# Tuning a minibinder against a Streptomyces phospholipase domain-containing protein

The target is a phospholipase domain-containing protein from Streptomyces, possibly just one domain of it. Its binding site consists mostly of β-strands and loops.

Target sequence: GKLTLTFASGAHAGAAFLVTSGNRTDGPWTYTTGAGKTLSDTWNSFWSGGTHDLAVHGPNGFLRVFKGRGKVAGPEVTARPAGDHLELAFTNKGSGAVQLKVVNGYGGHPATVTVRPGATVQHTVDLTASKRWYDVTVTCDADPAFLRGFAGHVENGRPGVSDPAIVTQ

Starting minibinder, 86 residues: MYTFKEVLDFIESVPEEDIKYKEIKKNKKGNIVLIEGLARKDGELYYVTYWKRSPERIEADIFYVPEEPKNIYELFKGLLVELKIE

Computed backbone of the complex, before any changes:
């Protein structure tokens, strides 16, 4: 299947995004968006054995990871930062219910969310303890190849702190 | 793409009065693991970044910033990557 990534930056600064692949040799790919603008590009999983393995790196620890099988109808995850939370939305275009496991890299118990075919389910990750930094991984019981990763920081216009995990080395 | 040295040299070359924001973090061994800066050089505004999150995930770059934000902490507000599979 074909995967389209759309990159956007906020109004105050442009952003550079670097896309790498764990299963292709023709990368990496770079994109620079202007302030308040968007860009898109498309990858075809047929050239990587029917699976995708893409990572998108942006400013300030921004990271998105997309692994899975190309044309197989199944679950999907979107993330929207909001205040002191990361709001996840799960959908399922497959024919069977799936269990999605949500792991917060800053601690806490993993959550498991069941998503029936055609359903949309919301899940909120609290970022107060991590000072609005996030590092969330979502996997699927029905598909070991499926992974969606979301890392970064939620900006709210007030002073923040450095990522609490940086000094653990 | 930039190197750690290029990012460090850039931010250290800018006089303090031209630095809007600077943060440098070191690990317990004294090695720099984070550089973030917003600085004006030769009349232009730049964001600089170095972040070694793991051996495979190193960010090092210098970005032109076309419009100075009203609040420096809003600099990265609105970053988004969306996936569509067909």
């Amino acid at each position: 299947g074909k995967l389209t990534l759309t990159f956007a930056s906020g109004a105050h600064a442009g952003a550079a995004f670097l896309v790498t692949s764990g299963n292709r040799t023709d990368g990496p790919w770079t994109y620079t968006t202007g302030a308040g603008k968007t860009l898109s590009d498309t990858w075809n999983s047929f050239w990587s054995g029917g699976t995708h393995d893409l990572a998108v790196h942006g400013p300030n620890g921004f990271l998105r990871v997309f692994k899975g099988r190309g044309k197989v109808a199944g679950p999907e995850v979107t993330a929207r930062p909001a205040g002191d939370h990361l709001e996840l939305a799960f959908t399922n275009k497959g024919s069977g219910a799936v269990q999605l496991k949500v792991v917060n890299g800053y601690g806490g118990h993993p959550a498991t969310v069941t998503v029936r075919p055609g359903a949309t389910v919301q899940h909120t990750v609290d970022l107060t303890a991590s000072k609005r930094w996030y590092d969330v991984t979502v996997t699927c019981d029905a598909d070991p190849a499926f992974l969606r990763g979301f890392a970064g920081h939620v900006e709210n216009g007030r002073p923040g702190v450095s990522d609490p995990a940086i000094v653990t080395q | 793409m930039y190197t750690f040295k290029e990012v460090l040299d850039f931010i250290e070359s800018v006089p303090e009065e031209d630095i809007k924001y600077k943060e440098i973090k070191k690990n317990k061994k004294g090695n720099i693991v984070l550089i973030e800066g917003l600085a004006r050089k030769d009349g232009e505004l730049y964001y600089v970044t170095y972040w070694k999150r793991s051996p495979e995930r190193i960010e090092a770059d210098i970005f032109y910033v076309p419009e100075e934000p009203k609040n420096i902490y809003e600099l990265f507000k609105g970053l988004l990557v969306e996936l569509k599979i067909e």

The binder's strand 5 starts out paired with the target's backbone from K2 to A8, while strands 3 and 4 and helix 2 cover nearby surface. All structures and outcomes here are computed, with no affinity measurements behind them. Each step modifies the running best.

## Step 1: W51L, L79D, V81L

Binder W51, on strand 3, touches target G61, W133, D163 and I166. Loop residue L79 and strand 5's V81 cover a largely hydrophobic patch around target F62. Predicted affinity falls sharply, and the changes are dropped. No reliable pose emerges. Burying an aspartate may be costly, but the three effects can't be separated.

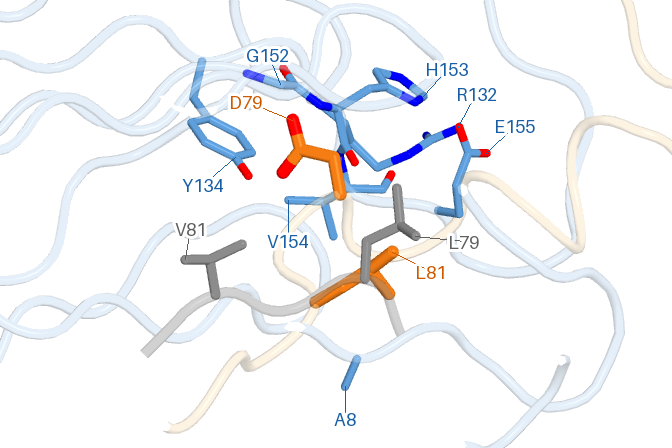
V81L and L79D overlaid on the earlier pose near target A8, Y134 and H153, with old side chains gray, new ones orange and target residues blue. Only one of the repeated predictions is pictured each time, with dashes for its possible hydrogen bonds; a bond that most other predictions lack is treated as absent in the text.

## Step 2: E74Y

Binder E74, in helix 2, rests against target H12. Computed binding goes down, so glutamate stays. The variant can't be placed with confidence; perhaps a bulky ring suits this spot less than an acid does.

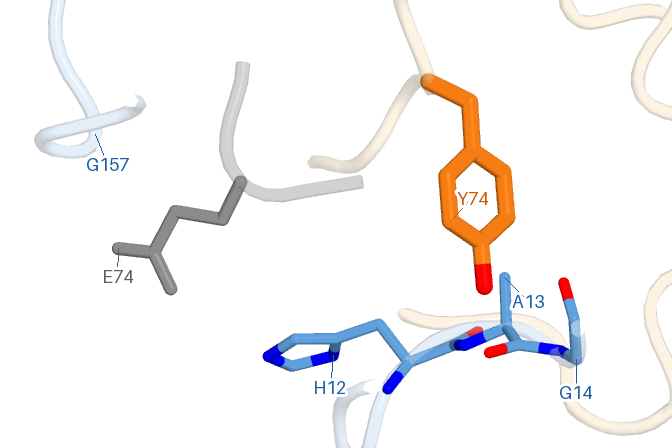
E74Y overlaid on the earlier pose, beside target H12 and A13.

## Step 3: Y47L

On strand 3, binder Y47 lies against target P59. The prediction is essentially unchanged, and tyrosine is retained. Leucine makes no lasting contact and binder V81 loses target L5, suggesting that neither contact matters much at this stage.

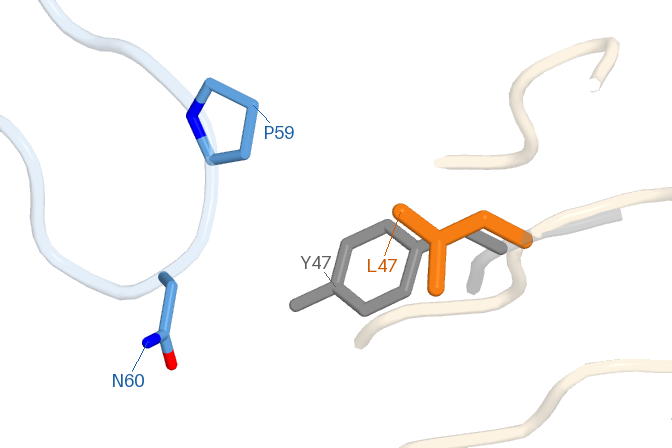
Y47L with target P59 and N60.

## Step 4: N71P, G78L, E86D

In the binder's loops, N71 has no stable target contact and G78 grazes target A8, S9 and G10. Strand 5's E86 pairs with the backbone of target K2. The variant comes out behind in the prediction and is discarded. Its pose is uncertain, though adding proline or losing glycine could strain the loops.

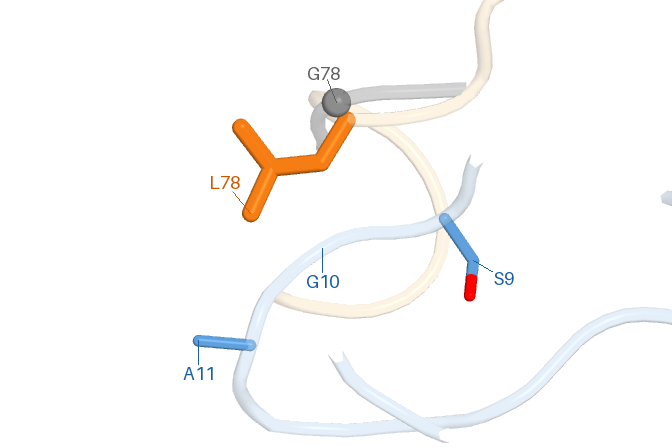
G78L beside target S9, G10 and A11.

## Step 5: E67Y, N71T, I85A

Binder loop residues E67 and N71 have no consistent target partners, while I85, on strand 5, touches target L3. Predicted affinity falls, leaving the starting design in place. There is no dependable pose, so lost hydrophobic packing at position 85 is only one possible cause.

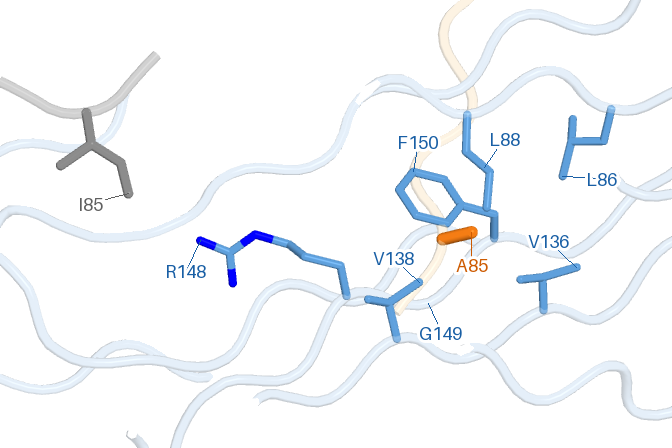
I85A overlaid on the earlier pose, with target V136, R148 and F150.

## Step 6: D61H

Binder D61 sits on strand 4 without any regular target contact. Computed binding goes up substantially, making this the running best. The new histidine packs against target H57, which also gains a hydrogen bond from binder E59. Binder R53 reaches target Y106, although some packing is lost elsewhere. The ring probably supplies a surface that aspartate lacks, and removing a charge may help neighboring E59 settle.

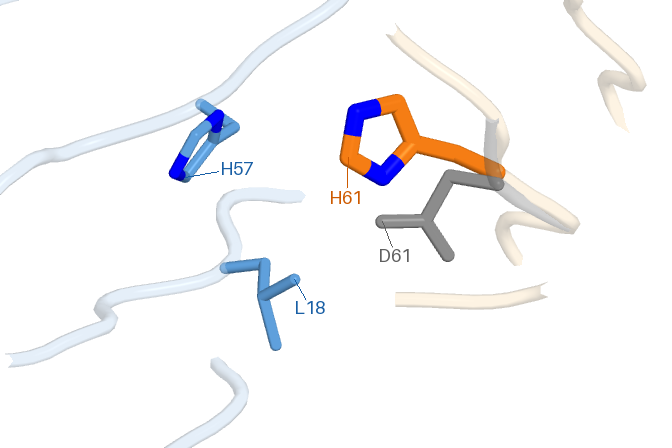
D61H near target L18 and H57, with the old binder overlaid on the new pose.

## Step 7: E59Q

Binder E59, also on strand 4, leans on target H57 and hydrogen-bonds to it. With glutamine, predicted affinity falls, so the change is not kept. Q59 bonds to the backbone of target F62 instead, and binder H61 picks up target L18. The acid may be the better partner for the target's histidine here.

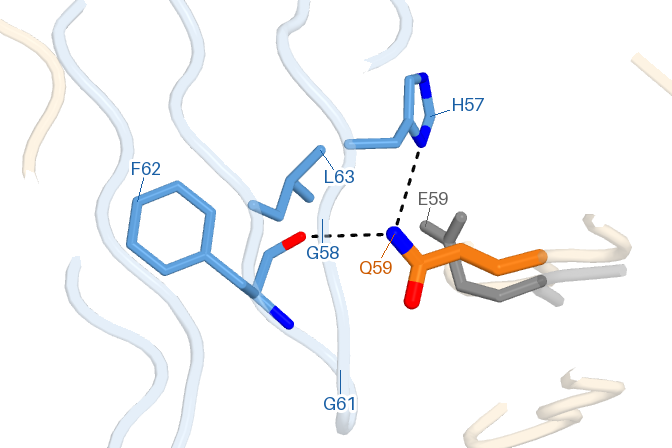
E59Q among target H57, G61 and F62.

## Step 8: R53N

From strand 3, binder R53 forms salt bridges with target D135 and D163, hydrogen-bonds to Y106 and touches A165. The variant comes out far behind in the prediction, and arginine stays. Asparagine only brushes target D163 and A165, apparently lacking both the reach and the charge for this acidic patch.

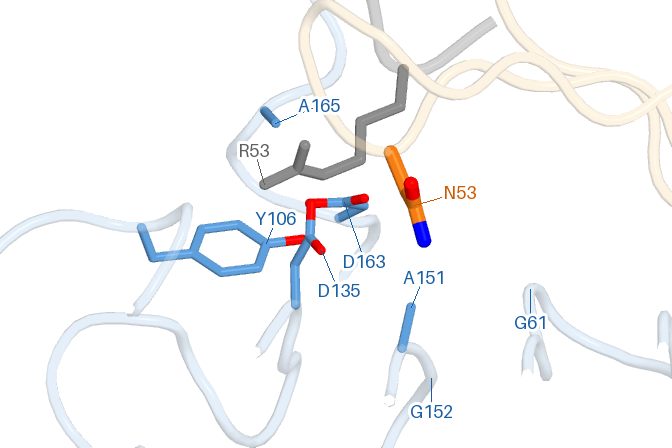
R53N with target Y106, D135, D163 and A165.

## Step 9: L79M

The binder's loop residue L79 nestles against target P59 and F62. Computed binding goes down, and leucine remains. Methionine keeps both partners and adds target A15 and F17, while binder R53 loses its packing against target Y106. The contacts don't clearly explain the decline.

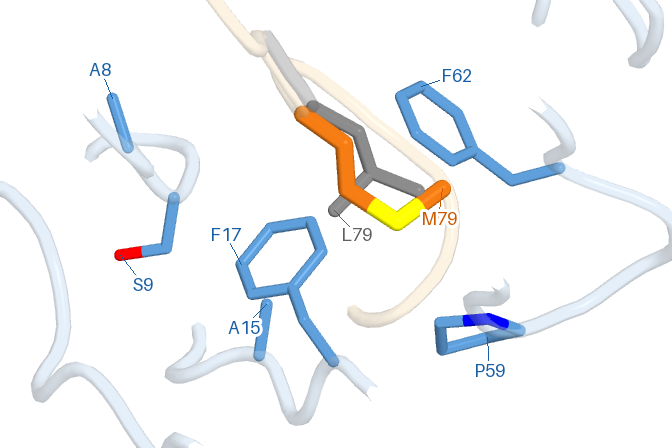
L79M among target A15, F17, P59 and F62.

## Step 10: E36Q

Binder E36, on strand 2, only skims target N60. Predicted affinity rises, and the change joins the running best. Q36 hydrogen-bonds to that asparagine, and binder W51 gains packing against target N60 and W133. An amide can both donate and accept hydrogen bonds, which likely makes it the better match.

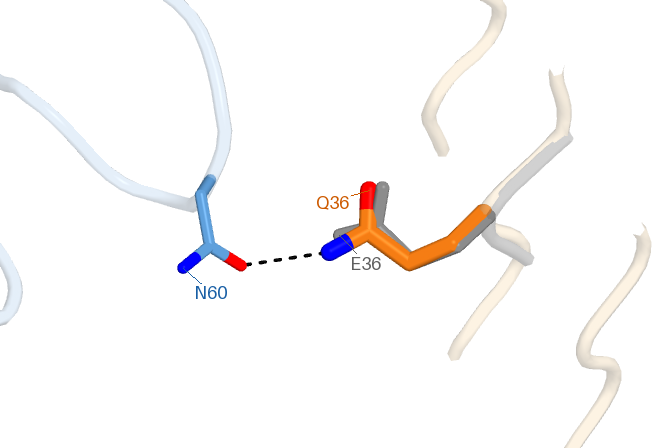
E36Q beside target N60.

## Step 11: E59Q

This strand 4 change returns with Q36 present and binder E59 still bonded to target H57. Again it comes out behind in the prediction and is set aside. This time Q59 holds target H57 as well as the F62 backbone, and packing grows elsewhere. That points to the lost charge, more than a lost hydrogen bond, as the likely cost.

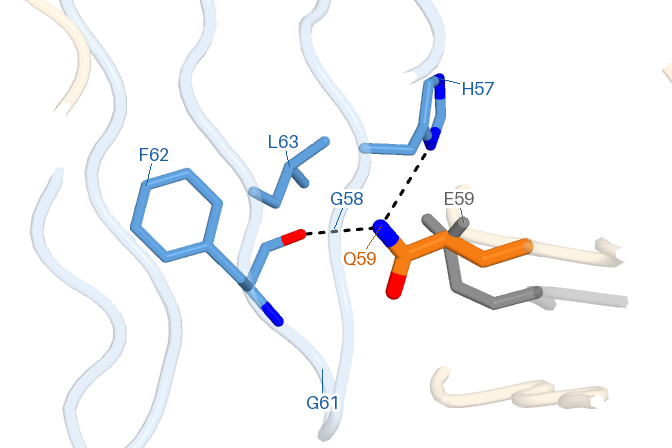
E59Q with target H57, F62 and L63.

## Step 12: E74D

In helix 2, binder E74 now makes only glancing contact with target H12 and A13. Computed binding holds level, so the running best stands. Aspartate packs against target H12, and contacts appear elsewhere with target S162 and Q169. Either acid seems acceptable where tyrosine fares worse.

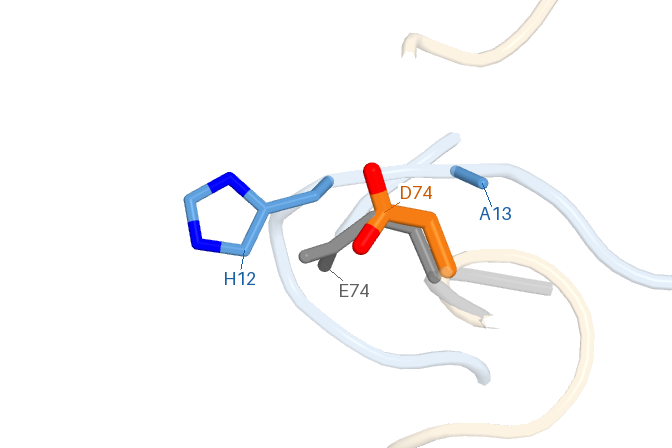
E74D next to target H12 and A13.

## Step 13: T49E, W51R, E59Q

On binder strand 3, T49 has no settled contact, while W51 touches target N60, G61, W133, D163 and I166. Strand 4's E59 engages target H57. The trio comes out ahead in the prediction and is carried forward.

E49 hydrogen-bonds to the backbone of target N60 and G61. R51 bonds to target N60 and keeps most of tryptophan's packing, while Q59 bonds to target H57 and the F62 backbone. This polar network may outweigh the cost E59Q carries alone, but no single change can be credited.

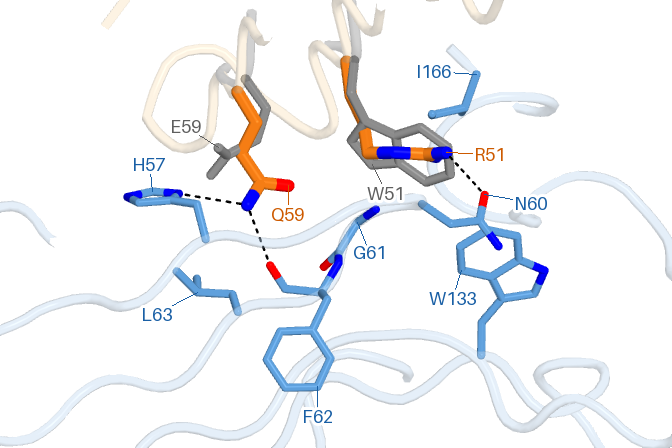
W51R and E59Q around target H57, N60, F62 and W133.

## Step 14: E23N

Binder E23, on strand 1, lightly touches target S162. Predicted affinity hardly moves, and glutamate stays. Asparagine has no persistent contact, which suggests a peripheral position.

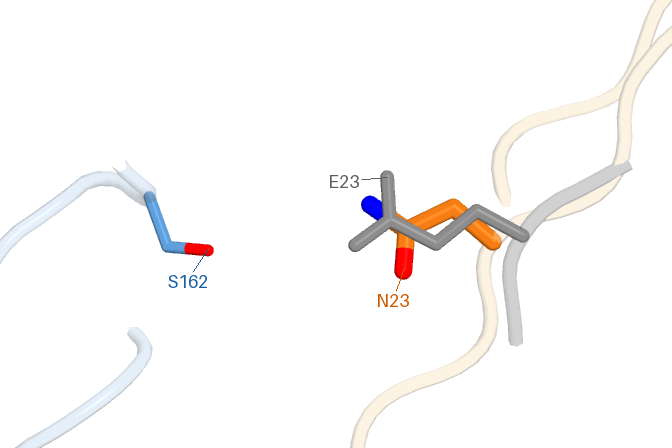
E23N near target S162.

## Step 15: R51Y, K52S, L79I

On strand 3, binder R51 hydrogen-bonds to target N60, and K52's backbone to target Q169. Loop residue L79 meets target P59 and F62. Computed binding goes down, so none of these is kept.

Y51 trades target N60 for a hydrogen bond to D163, S52 preserves the backbone bond, and I79 adds target A15 and F17, as methionine does. A disrupted polar network or a poorer fit at position 79 could be responsible.

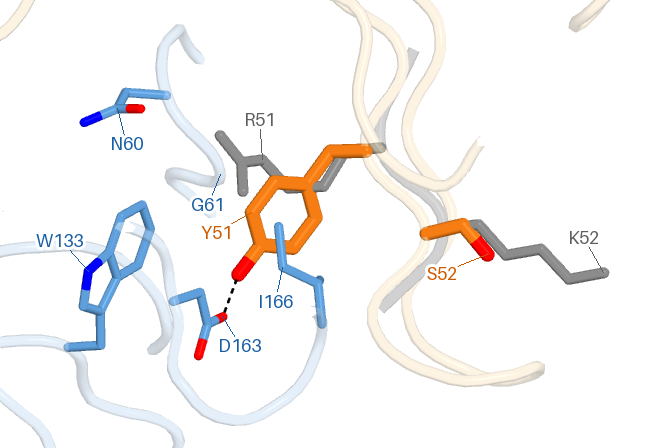
R51Y and K52S with target N60, W133 and D163.

## What this target wants

The best design comes from step 13 and carries E36Q, T49E, W51R, E59Q and D61H. It is far ahead of the start in predicted affinity, with a confidently modelled interface.

Final sequence: MYTFKEVLDFIESVPEEDIKYKEIKKNKKGNIVLIQGLARKDGELYYVEYRKRSPERIQAHIFYVPEEPKNIYELFKGLLVELKIE

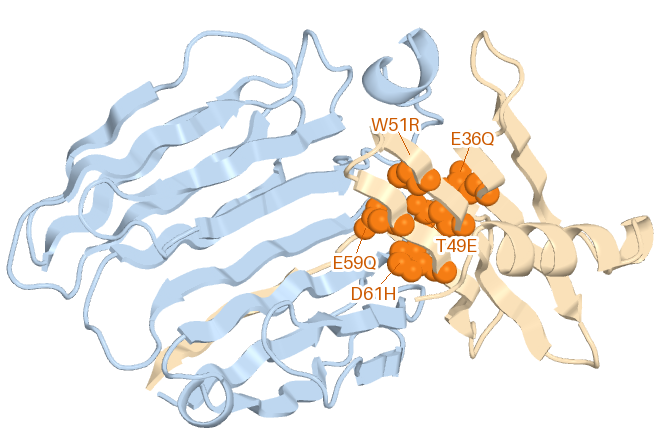
The final complex, with the target pale blue, the binder pale orange and side chains that differ from the start as orange spheres.

The predictions favor histidine at binder position 61 against target H57, a long, positive arginine at 53 by target D135, and an amide at 36 facing target N60. Single changes support each of these. Binder E49, R51 and Q59 are favored as a set, hydrogen-bonding around the target's N60 loop. The best model also retains strand 5's backbone pairing, with hydrophobic binder residues L79, V81, L83 and I85 against the target's sheet.

In the binder, the predictions argue against asparagine at 53, tyrosine at 74, methionine at 79 and E59Q on its own. Every variant that replaces L79 loses computed binding, even those that touch more of the target, so extra contacts alone are a poor guide.